# Reading a minibinder's interface with a ferredoxin

A proline, its ring set between a cysteine and a valine in a surface loop, marks this site on a ferredoxin from Actinomycetes. The binder is a helical protein of 68 residues.

Target sequence: MAYVIGASCVDIMDRSCVEECPVDCIYEGERKLYINPAECIDCGACETACPEQAITVDRLAEATFRDDNRRFFEEPLPGRTTPLGTPGGAGGLGPVGVDTPLVNAR

Starting binder: PSAEEIERFMADALEELIAAAGRNGAMLEAYLYISERLRRRFPHLSEEEFKYHILAFMRMLKRERRRQ

This is the structural model for those sequences.
């Protein structure tokens, strides 16, 4: 079970959740942050930290955004040929700088 | 086991990890490492106690790496 960053993050990207994530599993798109569900340890620190209340636990999250957060890592992003997969942490990778098609269309 | 015994174990593990991994070790790998060691050393900790010590460890490790 993981946490999901939803629509309230789009065009805000407060980043308090990034600071609080103990395993650095929160990645930066252009307009929204994304949690890698394969790396998340279910601690909930990100949900508490987000002033926009954009983050909810997986089973309570809106299905569209739950699926989209997963696809950010499992499908090639615009302009790329390979998925990000499970990089092992955002700190080593740095900002991704692009969003999923769903977020781009908003 | 006492809180002091657990805290000493975790502090020793933190120092070992910092010395071995340096600033570039993946945080998820550190999480997996310490959670397995804690479960093995103190198998009867409640889930709440286990999570508490693991998260405290990870916060300290993250702070240490930011200082570097």

All structures and binding effects here are predicted by computation, not measured in a laboratory.

Initially, the binder's helix 2 rests M27, L28 and Y31 against target V23, while helix 3 lays L55 and M58 against target P22 and offers K62 and R66 to acidic target residues. Each step alters the best design so far, and only improvements are carried forward.

## Step 1: K51R

Q: Suppose someone swaps in K51R on helix 3. Would that be an upgrade for predicted binding?

A: Yes, an upgrade, and it is kept. Lysine grazes target D42, whereas arginine holds no lasting contact, so the gain has no direct explanation. Elsewhere, binder M27 gains a backbone hydrogen bond with target G88, binder L55 leaves target C43, and binder K62 trades its salt bridge with target D24 for packing.

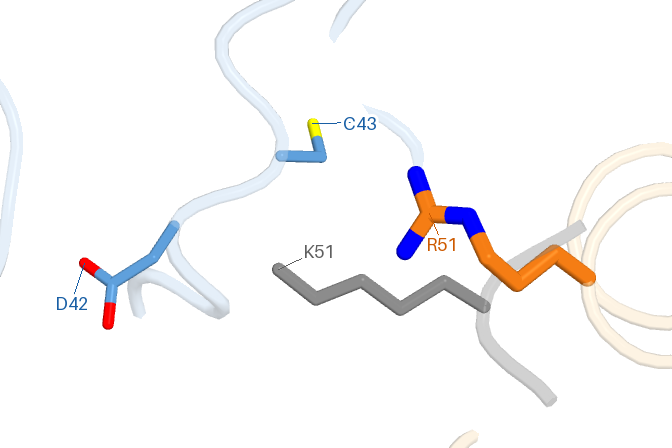
K51R near target D42 and C43, with the old side chain gray, the new one orange and target residues blue. Dashes in these pictures mark polar contacts in a single prediction; the discussion ignores those that don't recur across predictions.

## Step 2: L32Y

Q: Consider L32Y on helix 2. Does it raise, lower or preserve predicted binding?

A: It roughly preserves it. Neither side chain engages the target steadily. Other contacts are exchanged: binder K62 regains its salt bridge, for example, while M27 loses its bond to target G88.

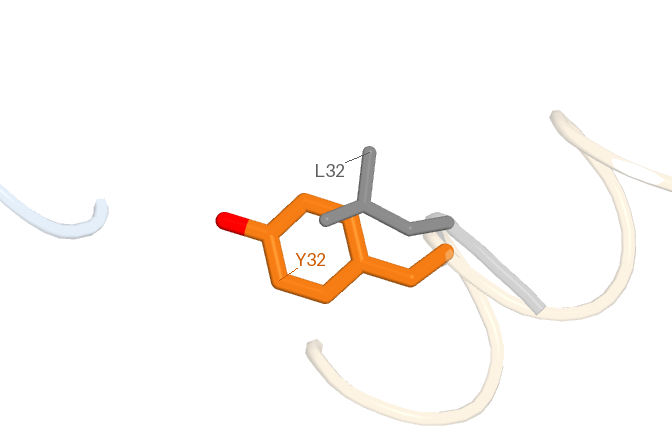
L32Y, with no target residue near enough to draw.

## Step 3: K62E

Q: Say whether K62E on helix 3 raises predicted binding.

A: It doesn't; it lowers it sharply. Lysine hydrogen-bonds to the backbone of target V18 and C21 and lies against D24. With glutamate, the binder cannot be placed reliably. Glutamate cannot donate those bonds, and nearby acidic residues probably repel it.

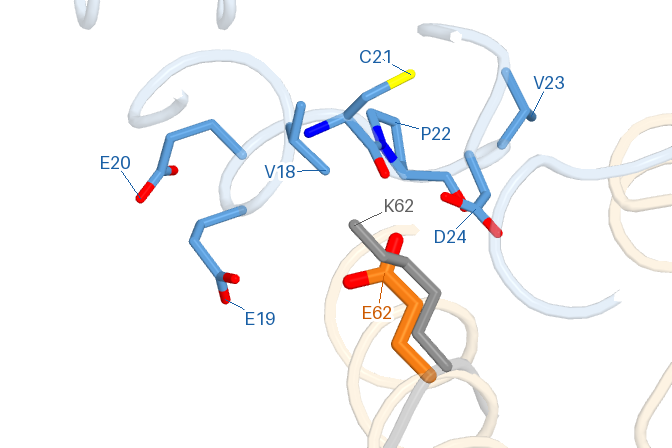
K62E laid onto the earlier pose, beside target V18 through D24.

## Step 4: M60E

Q: Would swapping in M60E on helix 3 upgrade predicted binding?

A: Yes, and it is carried forward. Neither residue holds a target contact, so the effect seems indirect. The pose shifts: binder R51 bonds to the backbone of target D42, and binder L28 meets target V23 and G88. Binder L55 and M58 leave target P22, and M27 loses its G88 bond.

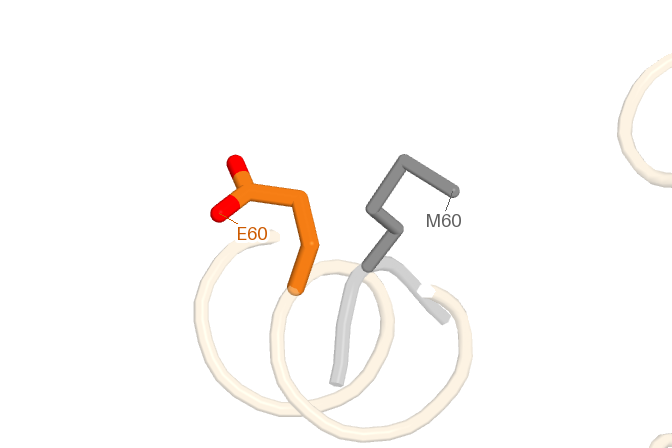
M60E, with the old binder laid onto the new pose and no target residue close enough to draw.

## Step 5: R51P

Q: Consider R51P. Does predicted binding rise, fall or hold?

A: It falls. Arginine now hydrogen-bonds to the backbone of target I41 and D42, while proline makes no stable contact. Losing those bonds plausibly hurts, and proline may also strain helix 3. Binder L55 and M58 return to target P22 without rescuing the design.

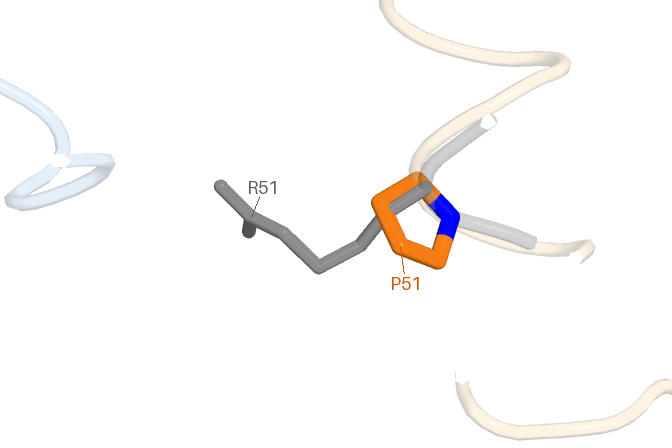
R51P, with the old binder laid onto the new pose and no target residue within drawing range.

## Step 6: Y31E

Q: Say whether Y31E on helix 2 raises modelled binding.

A: It doesn't; it lowers it greatly. Tyrosine covers target V23 and I41, and glutamate leaves no trustworthy pose. A short, charged side chain is probably a poor cover for these hydrophobic residues.

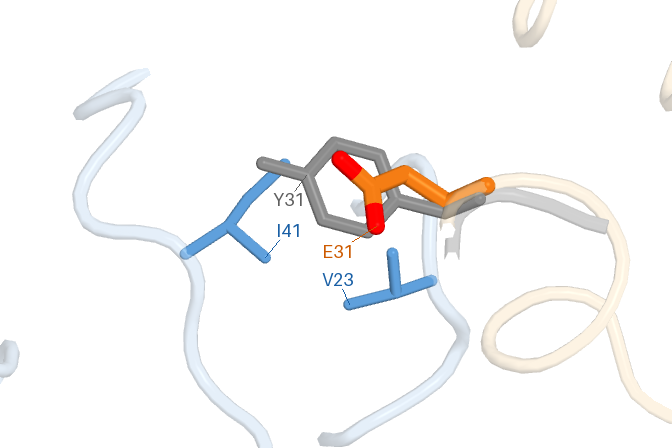
Y31E beside target V23 and I41.

## Step 7: R51Q and K62L

Q: Suppose someone swaps in R51Q and K62L together. Is that a predicted upgrade?

A: No, a downgrade. Glutamine loses arginine's bonds to target I41 and D42. Leucine still touches target D24 but gives up lysine's salt bridge there and its backbone bonds to V18, E19 and C21. Either loss could be responsible.

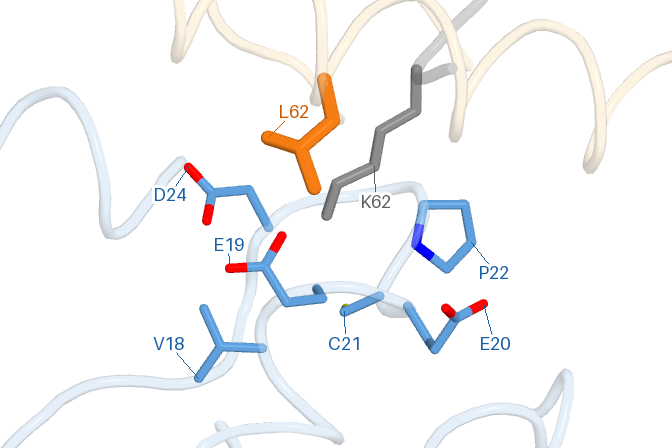
K62L beside target V18, E19, C21 and D24.

## Step 8: R51Y

Q: Consider R51Y. Does it raise, lower or preserve expected binding?

A: It lowers it steeply. Tyrosine only brushes target I41, replacing neither of arginine's backbone bonds, and binder L28 loses target V23, E39 and G88. A rigid ring seems unable to stand in for a long, flexible hydrogen-bond donor here.

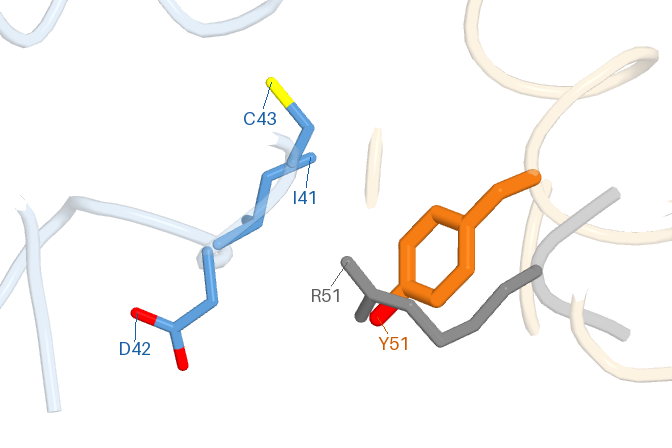
R51Y beside target I41, D42 and C43.

## Step 9: M27W, Y31L and R51F

Q: Say whether M27W, Y31L and R51F together raise predicted binding.

A: They don't; it drops far, and no dependable pose emerges. Beforehand, methionine lies against target V23 and D24, tyrosine covers V23 and I41, and arginine bonds to I41 and D42. Tryptophan adds bulk, leucine offers less surface and phenylalanine's ring cannot donate hydrogen bonds, but their shares cannot be separated.

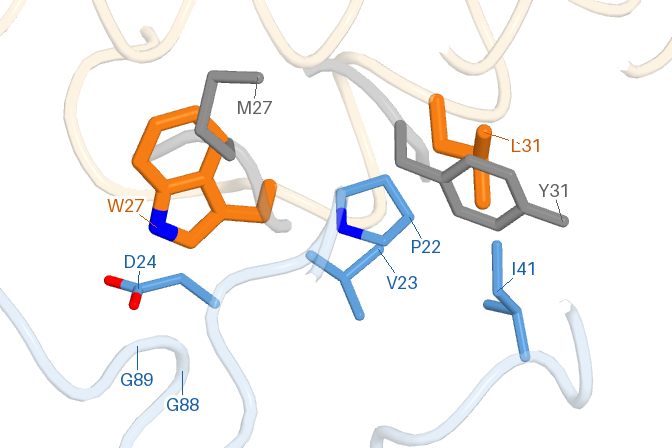
M27W and Y31L near target V23, D24, I41 and G88.

## Step 10: Y31W and K62Q

Q: Would swapping in Y31W with K62Q upgrade computed binding?

A: No, it is a large downgrade, and the binder's placement becomes uncertain. Tryptophan may fit target V23 and I41 less well than tyrosine. Glutamine can donate hydrogen bonds but lacks lysine's reach and its charge for target D24. Neither substitution is tested alone.

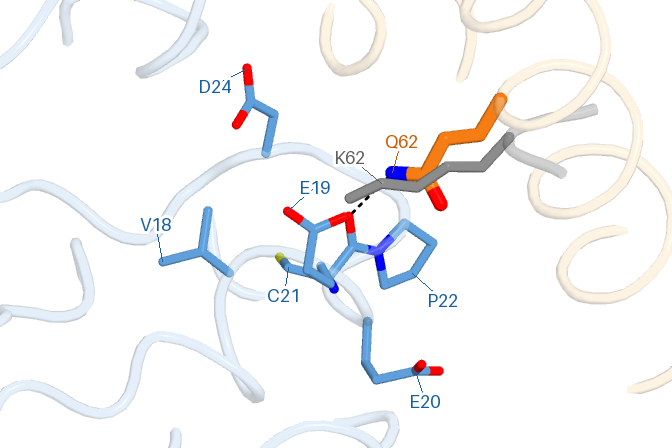
K62Q beside target V18, E19, C21 and D24.

## Step 11: G25F and L28H

Q: Consider G25F, in the loop before helix 2, with L28H on that helix. Does predicted binding rise, fall or hold?

A: It rises, and both are kept. Phenylalanine skims target G88, where glycine has no lasting contact. Histidine retains leucine's contacts with target V23 and E39 but not G88. Binder A26 and M27 now engage G88, and L55 regains target P22, although R51 loses its D42 bond and K62 its salt bridge. Better seating against G88 may help, but neither substitution earns sole credit.

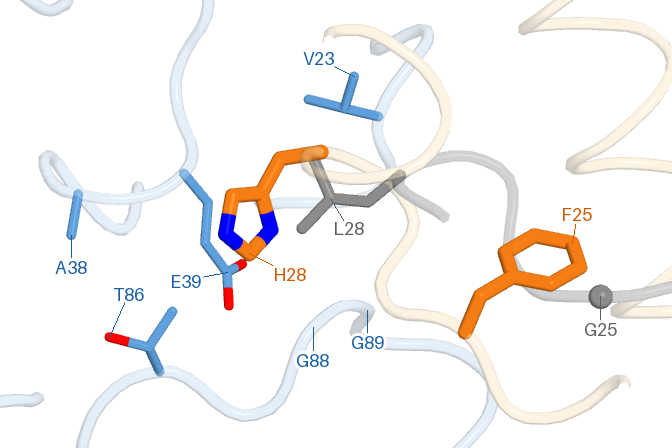
L28H and G25F near target V23, E39 and G88.

## Step 12: A26Q

Q: Say whether A26Q, in the same loop, raises predicted binding.

A: It doesn't; binding is about flat. Glutamine keeps alanine's contact with target G88 and adds a hydrogen bond to the backbone of T86. That bond may barely repay the cost of displacing water and fixing a flexible side chain.

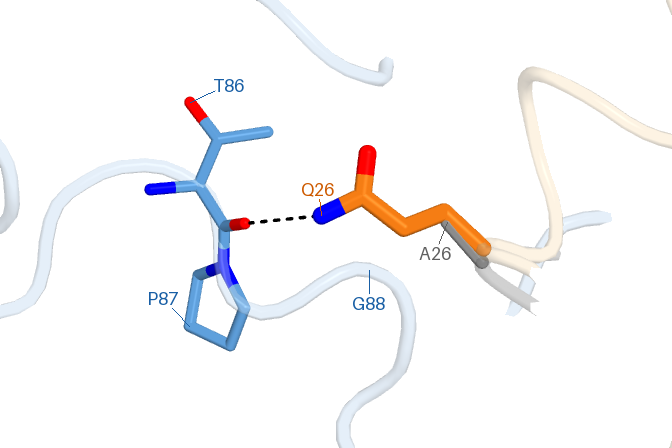
A26Q beside target T86, P87 and G88.

## Step 13: A26L

Q: Suppose someone swaps in A26L. Would modelled binding get an upgrade?

A: No, more of a wash. Leucine rests against target G88 as alanine does, and binder M27 adds packing there. Extra hydrophobic surface apparently buys little at this spot.

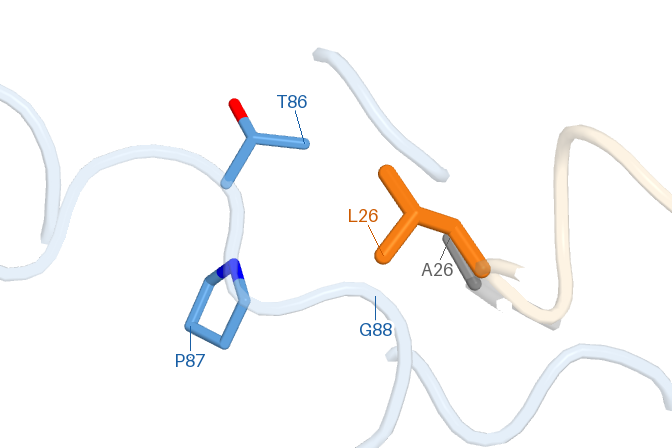
A26L beside target T86, P87 and G88.

## Step 14: L32Y, F42Y and L55Y

Q: Consider L32Y, F42Y and L55Y together. Do they raise, lower or preserve predicted binding?

A: They raise it, and all are carried forward. Binder Y32 reaches target I41, which leucine does not. Binder Y55 keeps leucine's partners, target P22 and C43, while loop position 42 has no steady partner before or after. Broader aromatic packing may help, but the credit belongs to the set; L32Y alone is neutral in step 2's earlier design.

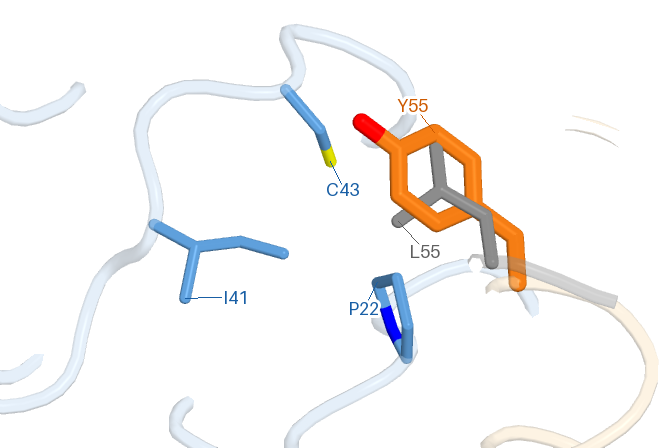
L55Y beside target P22, I41 and C43.

## Step 15: Y31A

Q: Say whether Y31A raises expected binding.

A: It doesn't; it lowers it sharply. Alanine scarcely reaches target V23 and I41, which tyrosine covers. Binder Y32 gains backbone bonds to target A38 and C40, but M27, M58 and R59 each lose a contact. The ring at 31 appears to anchor the interface.

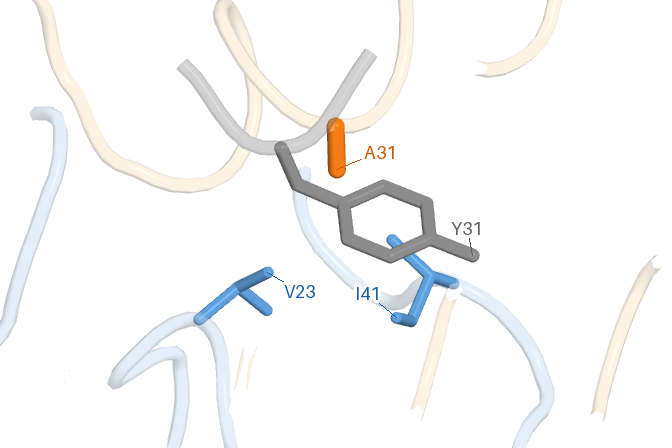
Y31A beside target V23 and I41.

## Step 16: Y55F

Q: Would swapping in Y55F upgrade predicted binding?

A: No, it comes out about even. Phenylalanine keeps target P22 and C43 and adds I41, while binder R51 gains a backbone bond to C43. The tyrosine hydroxyl seems dispensable.

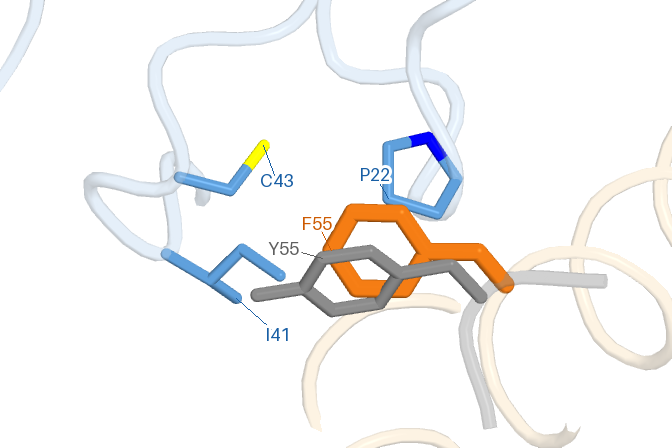
Y55F beside target P22, I41 and C43.

## Step 17: Y32H

Q: Consider Y32H. Does computed binding rise, fall or hold?

A: It roughly holds. Histidine only grazes target I41, where tyrosine makes a firmer contact. That packing evidently contributes little.

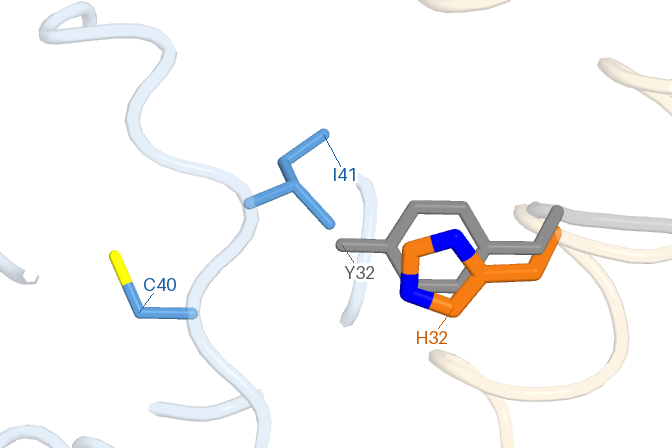
Y32H beside target C40 and I41.

## Step 18: F25Y, R59Y and K62A

Q: Say whether F25Y, R59Y and K62A together raise predicted binding.

A: They don't; they lower it greatly. Binder position 25 loses its faint touch on target G88. On helix 3, Y59 keeps target P22 and adds C43 but forfeits arginine's salt bridge and backbone bond with E20. A62 meets P22 but abandons lysine's bonds to V18, E19 and C21. The lost polar contacts are the likely cause, though no substitution is isolated.

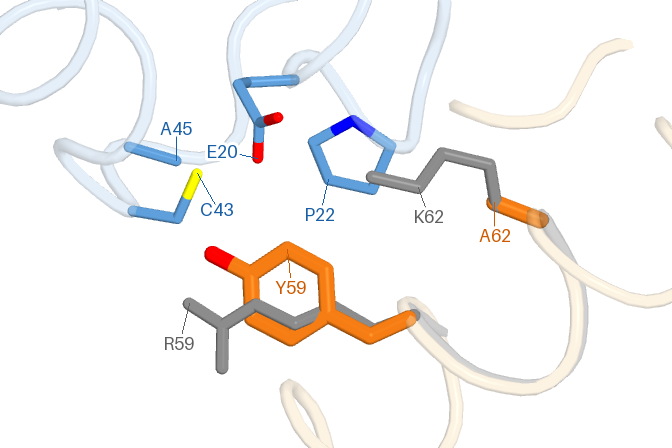
R59Y and K62A near target E20, P22, C43 and A45, with the old binder laid onto the new pose.

## Step 19: A26T

Q: Suppose someone swaps in A26T. Is that a predicted upgrade?

A: No, a large downgrade. Threonine touches target G88 just as alanine does; binder H28 loses target V23, and Y55 gains I41. These changes hardly explain so large a drop. Since glutamine and leucine are tolerated, threonine's branching next to the backbone may disturb the loop.

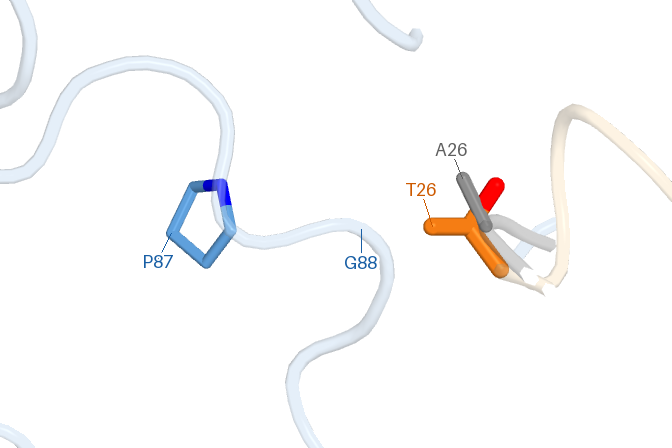
A26T beside target P87 and G88.

## What this target wants

The best design overall comes from step 14 and carries G25F, L28H, L32Y, F42Y, K51R, L55Y and M60E. It is predicted to bind far better than the start, with a confidently modelled interface.

Final binder: PSAEEIERFMADALEELIAAAGRNFAMHEAYYYISERLRRRYPHLSEEEFRYHIYAFMRELKRERRRQ

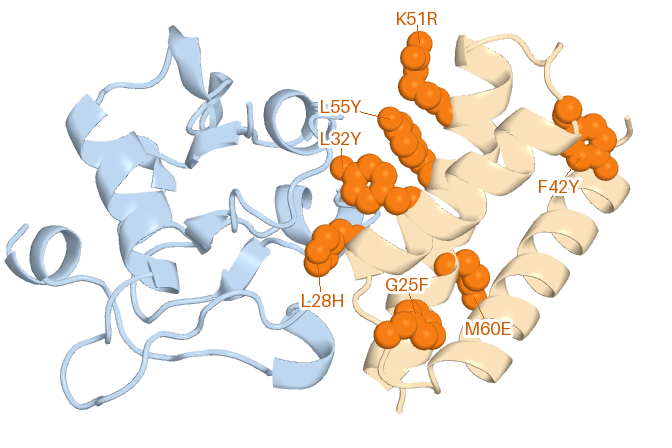
The final complex, with the target pale blue, the binder pale orange and side chains that differ from the start as orange spheres.

The predictions favor a hydrophobic center. Binder Y31 covers target V23 and I41, flanked by M27 and H28 on V23, while M58 and either tyrosine or phenylalanine at 55 meet target P22. Binder A26 and the M27 backbone hold target G88.

Along the acidic edge, they favor long, positive side chains: binder K62 for the backbone of target V18, E19 and C21, R59 for E20, and R66 for D24. Arginine is also preferred at binder position 51 and glutamate at 60, although neither holds a steady contact in the final model.

Binder position 32 accepts histidine, and 26 accepts glutamine or leucine. The predictions argue against threonine at 26, proline or tyrosine at 51, and replacing Y31 or K62, since every design that does so fares worse.